The target is an archaeal peptidyl-prolyl cis-trans isomerase, an enzyme that speeds rotation about the peptide bond preceding proline.

Target sequence: MAIKDGDTIKIDYTGTLDDGTVFDSSEDHGEPLEFTVGARQVIPGFEDAVRGMEVGEEKTFRIEASEAYGAHDPNLIQTFPRSALQSDTEIEVGMIIMLGTTDGQEMPAMITELTEETIIIDVNHPLAGQALTFSIKIIEA

The starting design, a 64-residue minibinder: NKYAKRFIESLKDGKKIKRVKVIPPGSEERKKLLKKLYREAPYPTGEEDDEEFYRAIYNEFKNQ

The two are predicted to dock like this:
């Protein structure tokens, strides 16, 4: 029976970037990924790929950045005084910091540059600007 | 990402940073964070969905 909208399925997957890096896999989560096709629980390219597949079938497909996490947005890179980010923990370029504001906004940010007086952070999704390649296998449908 | 843009605008408006939790490269906390970010986004994103997602992530890590 071919997979169609409304079906809840389980899949094993491995996701890779163009440089060969495995960025995610169902093995790392310890269980197959379960989702309902057509319920917008995963990106559209993933749903498009599984439509018409059958249990036991395998497929490899590529999702362009514009249809994945989007282009990297340089407007989401911001410079701040280092004093604004007072912390007891030493910080370094490449660290992710979990920021909270006094009005309750929360965001992970990556530190991209540091000087004695300033810090530059990036709040883009870690995979922004990246095309994604998935290898999947349908386990249950 | 409208939530990320609004967050940046909030910081430019002088909103004070309430809390900072540092997540070093190679730590288990970083692996856990990235797994959530990779698996749960690309979600259908309305502005409310993004806020709820990031608030849940922040709450998970703020007390560790």
């Amino acid at each position: 029976m071919a997979i169609k909208d409304g079906d809840t399925i389980k899949i094993d997957y491995t996701g890779t970037l163009d440089d060969g890096t495995v960025f995610d896999s169902s093995e790392d989560h310890g269980e197959p990924l379960e989702f309902t096709v057509g319920a917008r629980q995963v990106i559209p390219g993933f749903e498009d790929a599984v439509r018409g597949m059958e249990v036991g079938e395998e497929k490899t497909f590529r999702i362009e950045a514009s249809e994945a996490y989007g282009a990297h947005d340089p407007n989401l890179i911001q410079t701040f005084p280092r004093s604004a980010l007072q912390s007891d923990t030493e910080i370094e370029v490449g660290m992710i910091i979990m920021l909270g504001t006094t009005d309750g906004q929360e965001m992970p940010a990556m530190i991209t540059e540091l000087t004695e007086e300033t810090i530059i952070i990036d709040v883009n999704h870690p995979l922004a600007g990246q095309a994604l390649t998935f290898s999947i296998k349908i386990i249950e449908a | 990402n409208k939530y990320a843009k609004r967050f940046i605008e909030s910081l430019k408006d002088g909103k004070k940073i309430k809390r900072v939790k540092v997540i070093p490269p190679g730590s288990e906390e970083r692996k856990k964070l990235l797994k959530k970010l990779y698996r749960e986004a690309p979600y259908p994103t309305g502005e409310e969905d993004d806020e709820e997602f990031y608030r849940a992530i922040y709450n998970e890590f703020k007390n560790q």

The site has two main parts. One is an exposed strand, target I96 to G100, which pairs with the binder's only strand while the binder's first and third helices cover the neighboring surface. The other is a largely aromatic region around target F23 and Y69, met by the binder's second helix and the loop after it. All structures and binding effects described here are computed, not measured.

## Step 1: Y3K, K12N, P24W

The starting design is the current lead, and with Y3K, K12N and P24W its predicted binding becomes much weaker. In the first helix, Y3 lies against target E106 and M107 and hydrogen-bonds to the E106 backbone, while K12 rests on target Q78. Loop residue P24 only grazes target M95. Losing the tyrosine ring may matter, but the variant cannot be placed reliably, so its contacts are unknown.

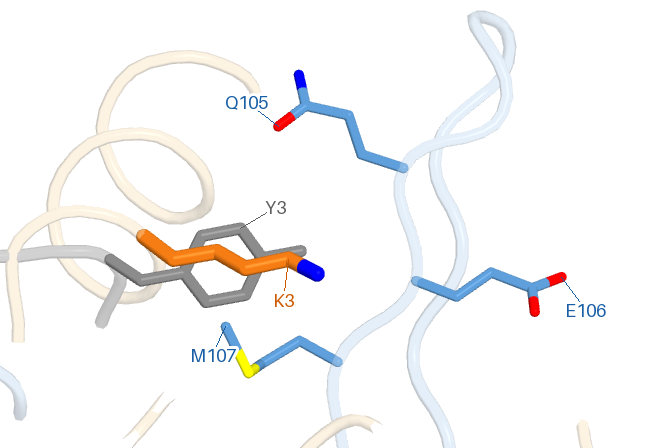
Y3K beside target Q105, E106 and M107, with the old side chain in gray, the new one in orange and target residues in blue. The close-ups each come from a single predicted structure, whose polar contacts are dashed; the text goes by what most predictions agree on, which may be fewer bonds.

## Step 2: F7H, K15Y, R55S

Together, F7H, K15Y and R55S are expected to hurt greatly. In the current lead, F7 covers target L99 and M107, K15 touches target D103, and R55 in the third helix forms a salt bridge with target E106. No trustworthy pose emerges, though histidine would bring polarity to a greasy patch and serine cannot supply the bridge's positive charge.

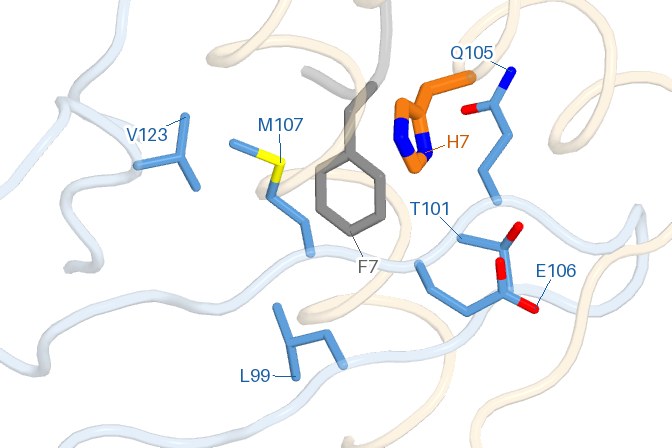
F7H among target L99, T101 and M107, with the variant laid onto the earlier design's pose.

## Step 3: Y3E, A4L, F7V

Y3E, A4L and F7V make predicted affinity decrease sharply. They remove both aromatic rings from the helix face that meets target M107 and enlarge the alanine against target L76. Glutamate could also repel target E106, although the modelled complex is too uncertain to show this.

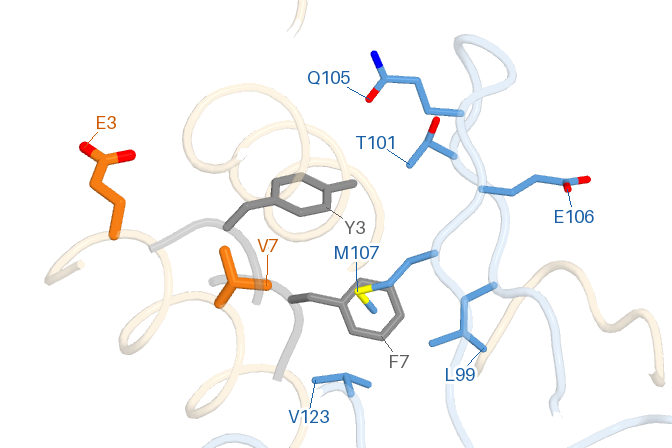
F7V and Y3E near target L99, Q105, E106 and M107.

## Step 4: A4I, R39K

With A4I and R39K, predicted affinity is far lower. Branched isoleucine may crowd target L76 where alanine fits. In the second helix, R39 hydrogen-bonds to target H29 and leans on target L33, an arrangement lysine may not reproduce without arginine's broad, flat tip. Neither idea can be checked, since the variant's placement is unreliable.

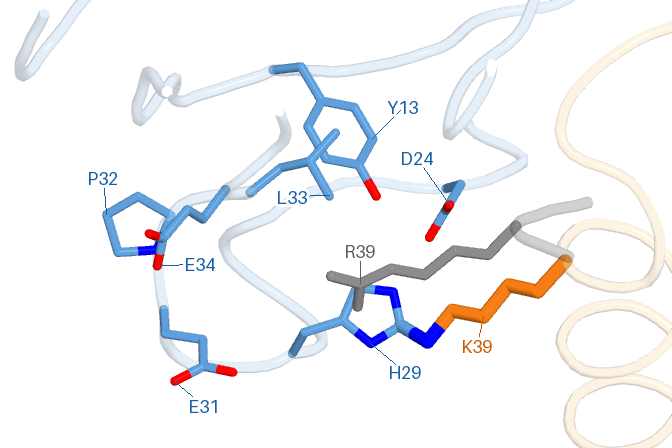
R39K near target Y13, D24, H29 and L33.

## Step 5: A4S, K12Y, R30Q

Combining A4S, K12Y and R30Q leaves predicted binding much weaker. Beforehand, A4 and K12 touch target L76 and Q78, respectively, and R30 reaches from the second helix across target I96 to the G94 backbone. Serine may suit the leucine less well than alanine does, but without a credible pose the cause stays open.

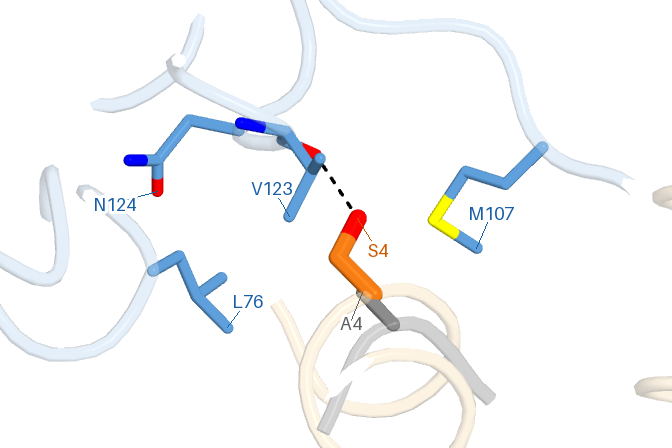
A4S beside target L76, M107 and V123.

## Step 6: R39T, Y58V

After R39T and Y58V, predicted affinity decreases. T39 merely brushes target D24 and H29, giving up the hydrogen bond to H29. In the third helix, Y58 spans target M98, L99, G100 and E106, whereas valine reaches only E106. Both replacements seem too short for their gaps, and binder A41 also loses its backbone hydrogen bond to target Y69.

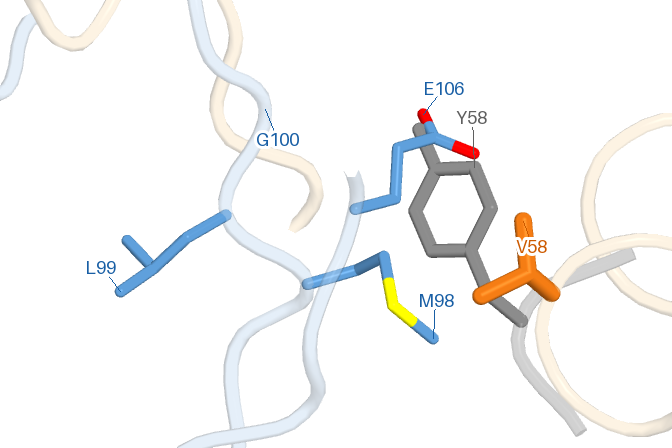
Y58V facing target M98, L99, G100 and E106.

## Step 7: Y3R, R30V

The pair Y3R and R30V is expected to hurt badly. Arginine replaces the ring lying on target M107, and a valine side chain cannot make R30's hydrogen bond to the target G94 backbone. Either loss could contribute, though no dependable structure shows what takes their place.

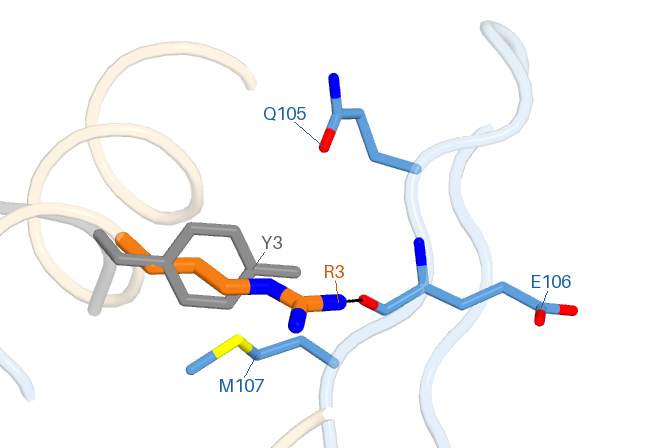
Y3R beside target Q105, E106 and M107.

## Step 8: K12H, Y38R

Predicted binding with K12H and Y38R is weaker. Y38, in the second helix, nestles among target F23, D24, P126 and L127, a mostly nonpolar setting that plausibly prefers a ring to a charge. Histidine also shortens the side chain facing target Q78. Where the variant sits is uncertain.

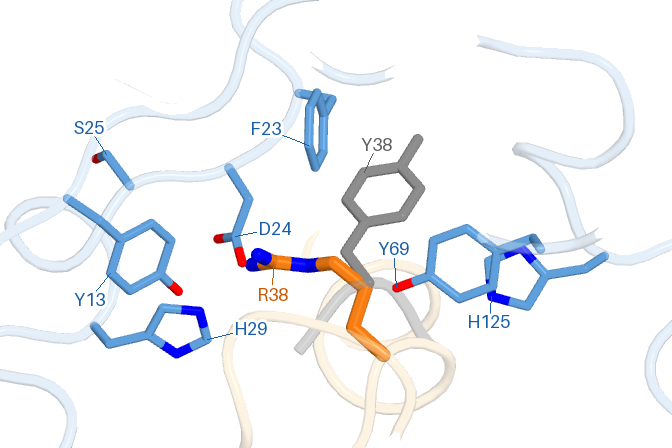
Y38R near target F23, D24 and Y69, with the variant laid onto the earlier design's pose.

## Step 9: I8L, K21I, E40Q

With I8L, K21I and E40Q, predicted affinity increases greatly, and this variant becomes the current lead. Loop residue E40 has no stable partner, but Q40 packs against target Y13 and F134 and hydrogen-bonds to target D24. Removing a negative charge probably makes that aspartate easier to approach.

L8 keeps the contacts with target L76, Q78 and V123. I21 retains the backbone pairing and packing with target M98, now through a hydrophobic, branched side chain of the kind that strands favor. Any of the three could contribute.

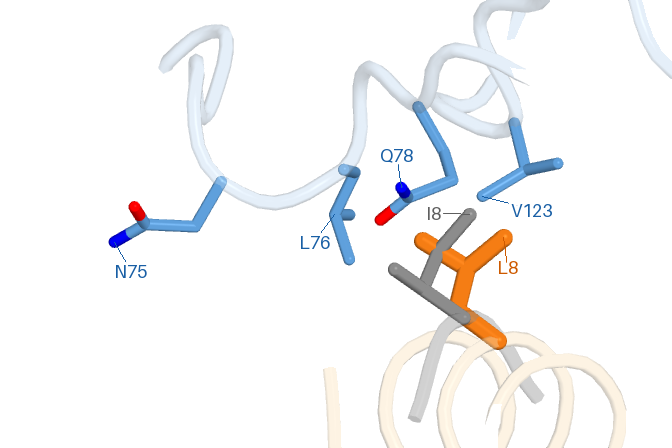
I8L among target N75, L76, Q78 and V123.

## Step 10: K12R, Y38R, Q40E

K12R, Y38R and Q40E give lower predicted affinity than the current lead. R12 engages target Q78 just as lysine does. R38 gains a hydrogen bond to the target F23 backbone but no longer packs against target H125 and P126, and E40 lets go of target Y13, D24 and F134. The contacts thus point toward positions 38 and 40.

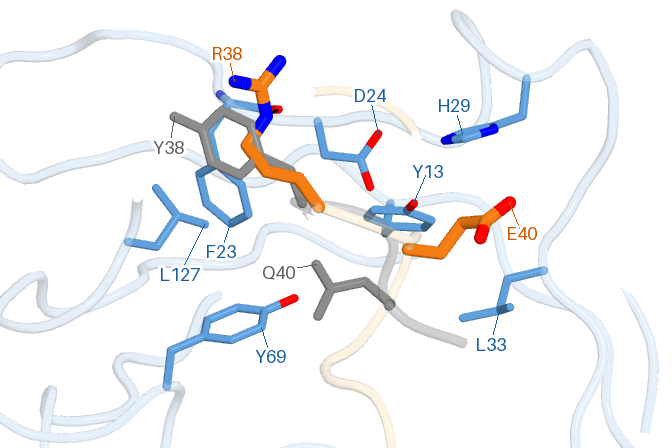
Y38R and Q40E near target Y13, F23, D24 and L127.

## Step 11: V20S, R39Y, R55K

When V20S, R39Y and R55K are introduced, predicted binding is weaker. Strand residue V20 sits against target S87, I97 and L99, a partly hydrophobic surface that small, polar serine only skims. K55 stays on target E106 but drops arginine's hydrogen bond to the target G104 backbone, while Y39 still touches target H29. Lost packing and lost hydrogen bonding may both play a part.

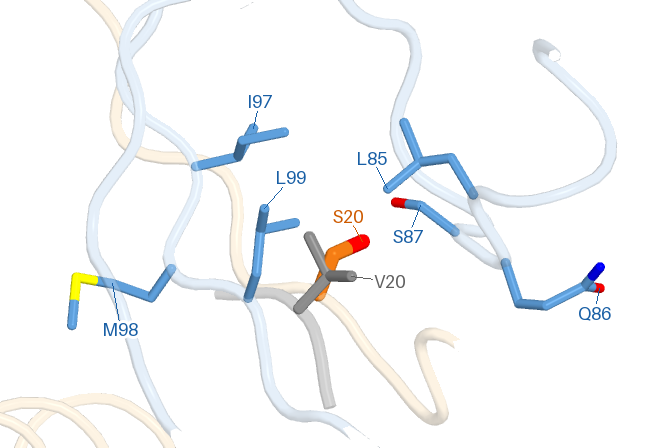
V20S beside target L85, S87, I97 and L99.

## Step 12: K18T, Y38R

Pairing K18T with Y38R is expected to hurt. T18 preserves the strand's backbone bond to target G100 and its contact with target T102. R38 holds on to target F23 and makes a backbone hydrogen bond to target Y69, but abandons target H125, P126 and L127, which makes it the likelier cause.

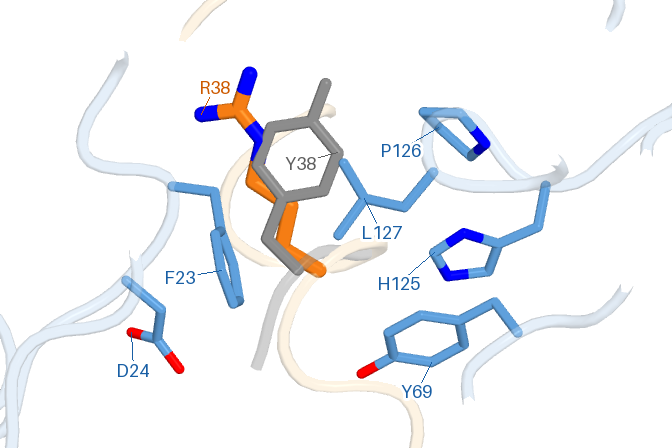
Y38R among target F23, Y69, H125, P126 and L127.

## Step 13: I21K, Q40E

The reversions I21K and Q40E make predicted affinity decrease steeply. Glutamate again finds no lasting partner, while K21 contacts target M98 as isoleucine does. This variant is simply the starting design plus I8L, so that substitution alone cannot account for step 9. The gain depends on I21, Q40 or both.

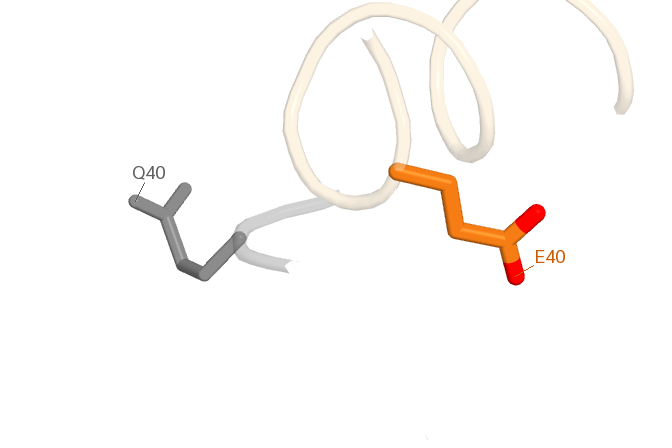
Q40E, with the old binder laid onto the new pose and no target residue close enough to be drawn.

## Step 14: R19Y, Q40L, P44R

For R19Y, Q40L and P44R, predicted affinity is lower. L40 finds hydrophobic company in target L33, V42, I43, F46 and F134, but cannot hydrogen-bond to target D24. Meanwhile Y19 loses the backbone pairing with target G100, and R44 lacks the loop proline's contact with target H125. The new packing apparently does not offset these losses.

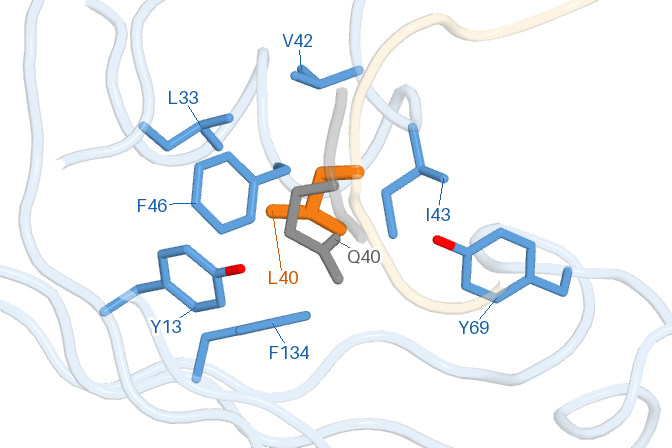
Q40L among target L33, V42, I43, F46 and F134.

## Step 15: I21K, R30S, Y38R

With I21K, R30S and Y38R, predicted binding is far weaker. S30 falls short of the target G94 backbone and scarcely reaches target I96, and R38 withdraws from target H125 and P126. K21 keeps its contacts with target M98. I21K also accompanies the large drop in step 13, suggesting that isoleucine matters in a way these contacts do not explain.

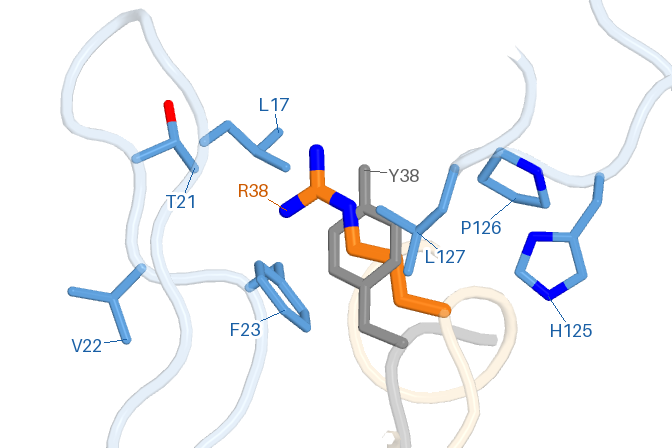
Y38R near target F23, H125, P126 and L127.

## Step 16: V22F, P25K

V22F and P25K are expected to help, and both pass into the current lead. Strand residue V22 touches target T89 and M95. Phenylalanine keeps these and extends to target S87, I91 and I97, probably filling a largely hydrophobic hollow more fully. In the following loop, K25 stays on target G94 and trades target M95 for E92, whose negative charge may suit lysine. The two effects cannot be separated.

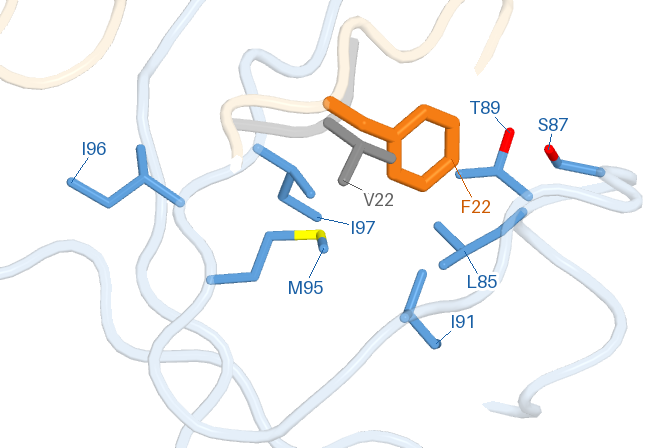
V22F among target S87, T89, I91, M95 and I97.

## Step 17: K18T, R30Q

Adding K18T and R30Q makes predicted binding stronger, so the current lead takes on both. Threonine, well suited to strands, keeps the pairing with target G100 and exchanges packing on target T101 and T102 for a hydrogen bond to the T102 backbone. Nearby, binder K15 gains a salt bridge with target D103. Q30 reproduces arginine's contacts with target G94 and I96 without the charge.

These substitutions also appear in the losing variants of steps 5 and 12, so a combination's outcome need not apply to each member.

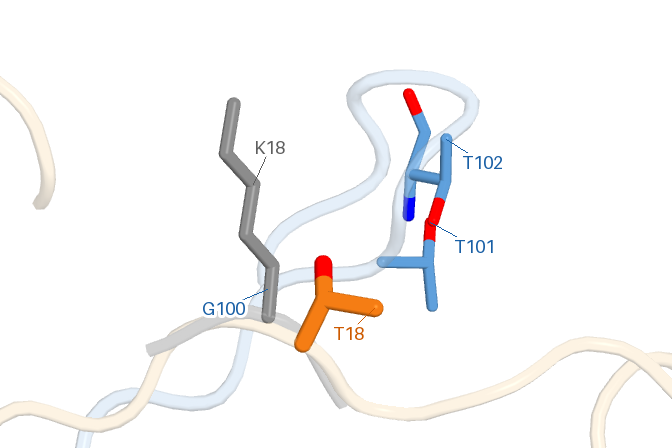
K18T beside target G100, T101 and T102.

## Step 18: F7V, L11V

With F7V and L11V, predicted affinity is essentially unchanged, and the current lead stays. V7 keeps target Q105 and M107 but loses target L99 and T101. A helical turn away, V11 retains target F80 and picks up T101, perhaps compensating. In this setting, the ring at position 7 appears dispensable.

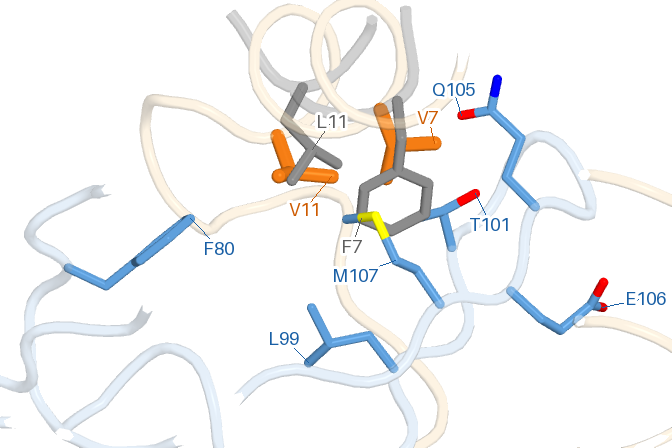
F7V and L11V near target F80, L99, T101 and M107.

## Step 19: L11E, K25R, P42T

L11E, K25R and P42T cause predicted affinity to decrease. E11 all but loses contact with target F80, whose nonpolar ring likely prefers leucine or valine to a carboxylate. R25 still touches target G94. In the loop, T42 swaps packing on target I43 and Y69 for Y13 and F46, and hydrogen-bonds to target D24 and the I43 backbone. Those new bonds do not add up to a predicted gain.

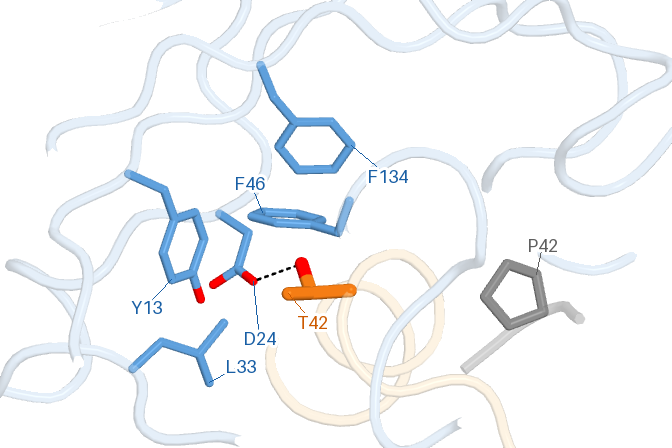
P42T near target Y13, D24 and F46, with the old binder laid onto the new pose.

## The best design and what this target wants

The lead from step 17 is best overall, with far higher predicted affinity than the start and a confidently modelled interface. It carries I8L, K18T, K21I, V22F, P25K, R30Q and E40Q.

Final sequence: NKYAKRFLESLKDGKKITRVIFIPKGSEEQKKLLKKLYRQAPYPTGEEDDEEFYRAIYNEFKNQ

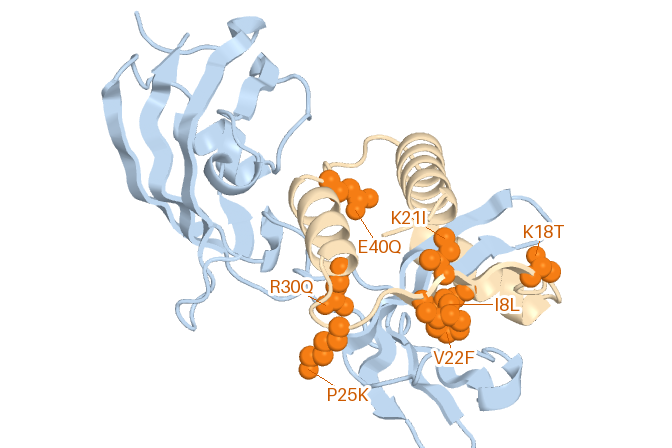
The whole final complex, with the target in pale blue, the binder in pale orange and the side chains that differ from the start as orange spheres.

Because the substitutions come in groups, preferences at single positions are inferences. The predictions favor a binder strand, residues 18 to 23, paired along target I96 to G100. They favor hydrophobic side chains at binder positions 20 and 21, a large aromatic at 22, and a residue at 30 that can hydrogen-bond to the target G94 backbone, such as glutamine or arginine.

Around target Y13, F23 and H29, they favor tyrosine at binder position 38, arginine at 39 and neutral, polar glutamine at 40. In the final model Q40 lies by target Y69 and H125 instead of D24, so its lack of charge may matter more than any one bond.

On the flanking helices, the favored designs keep aromatic Y3 and Y58, small A4, a nonpolar residue at 11, and R55 beside target E106. The predictions argue against placing a charge at binder positions 3, 11, 21 or 38, putting glutamate at 40, or shortening the side chains at 39, 55 and 58.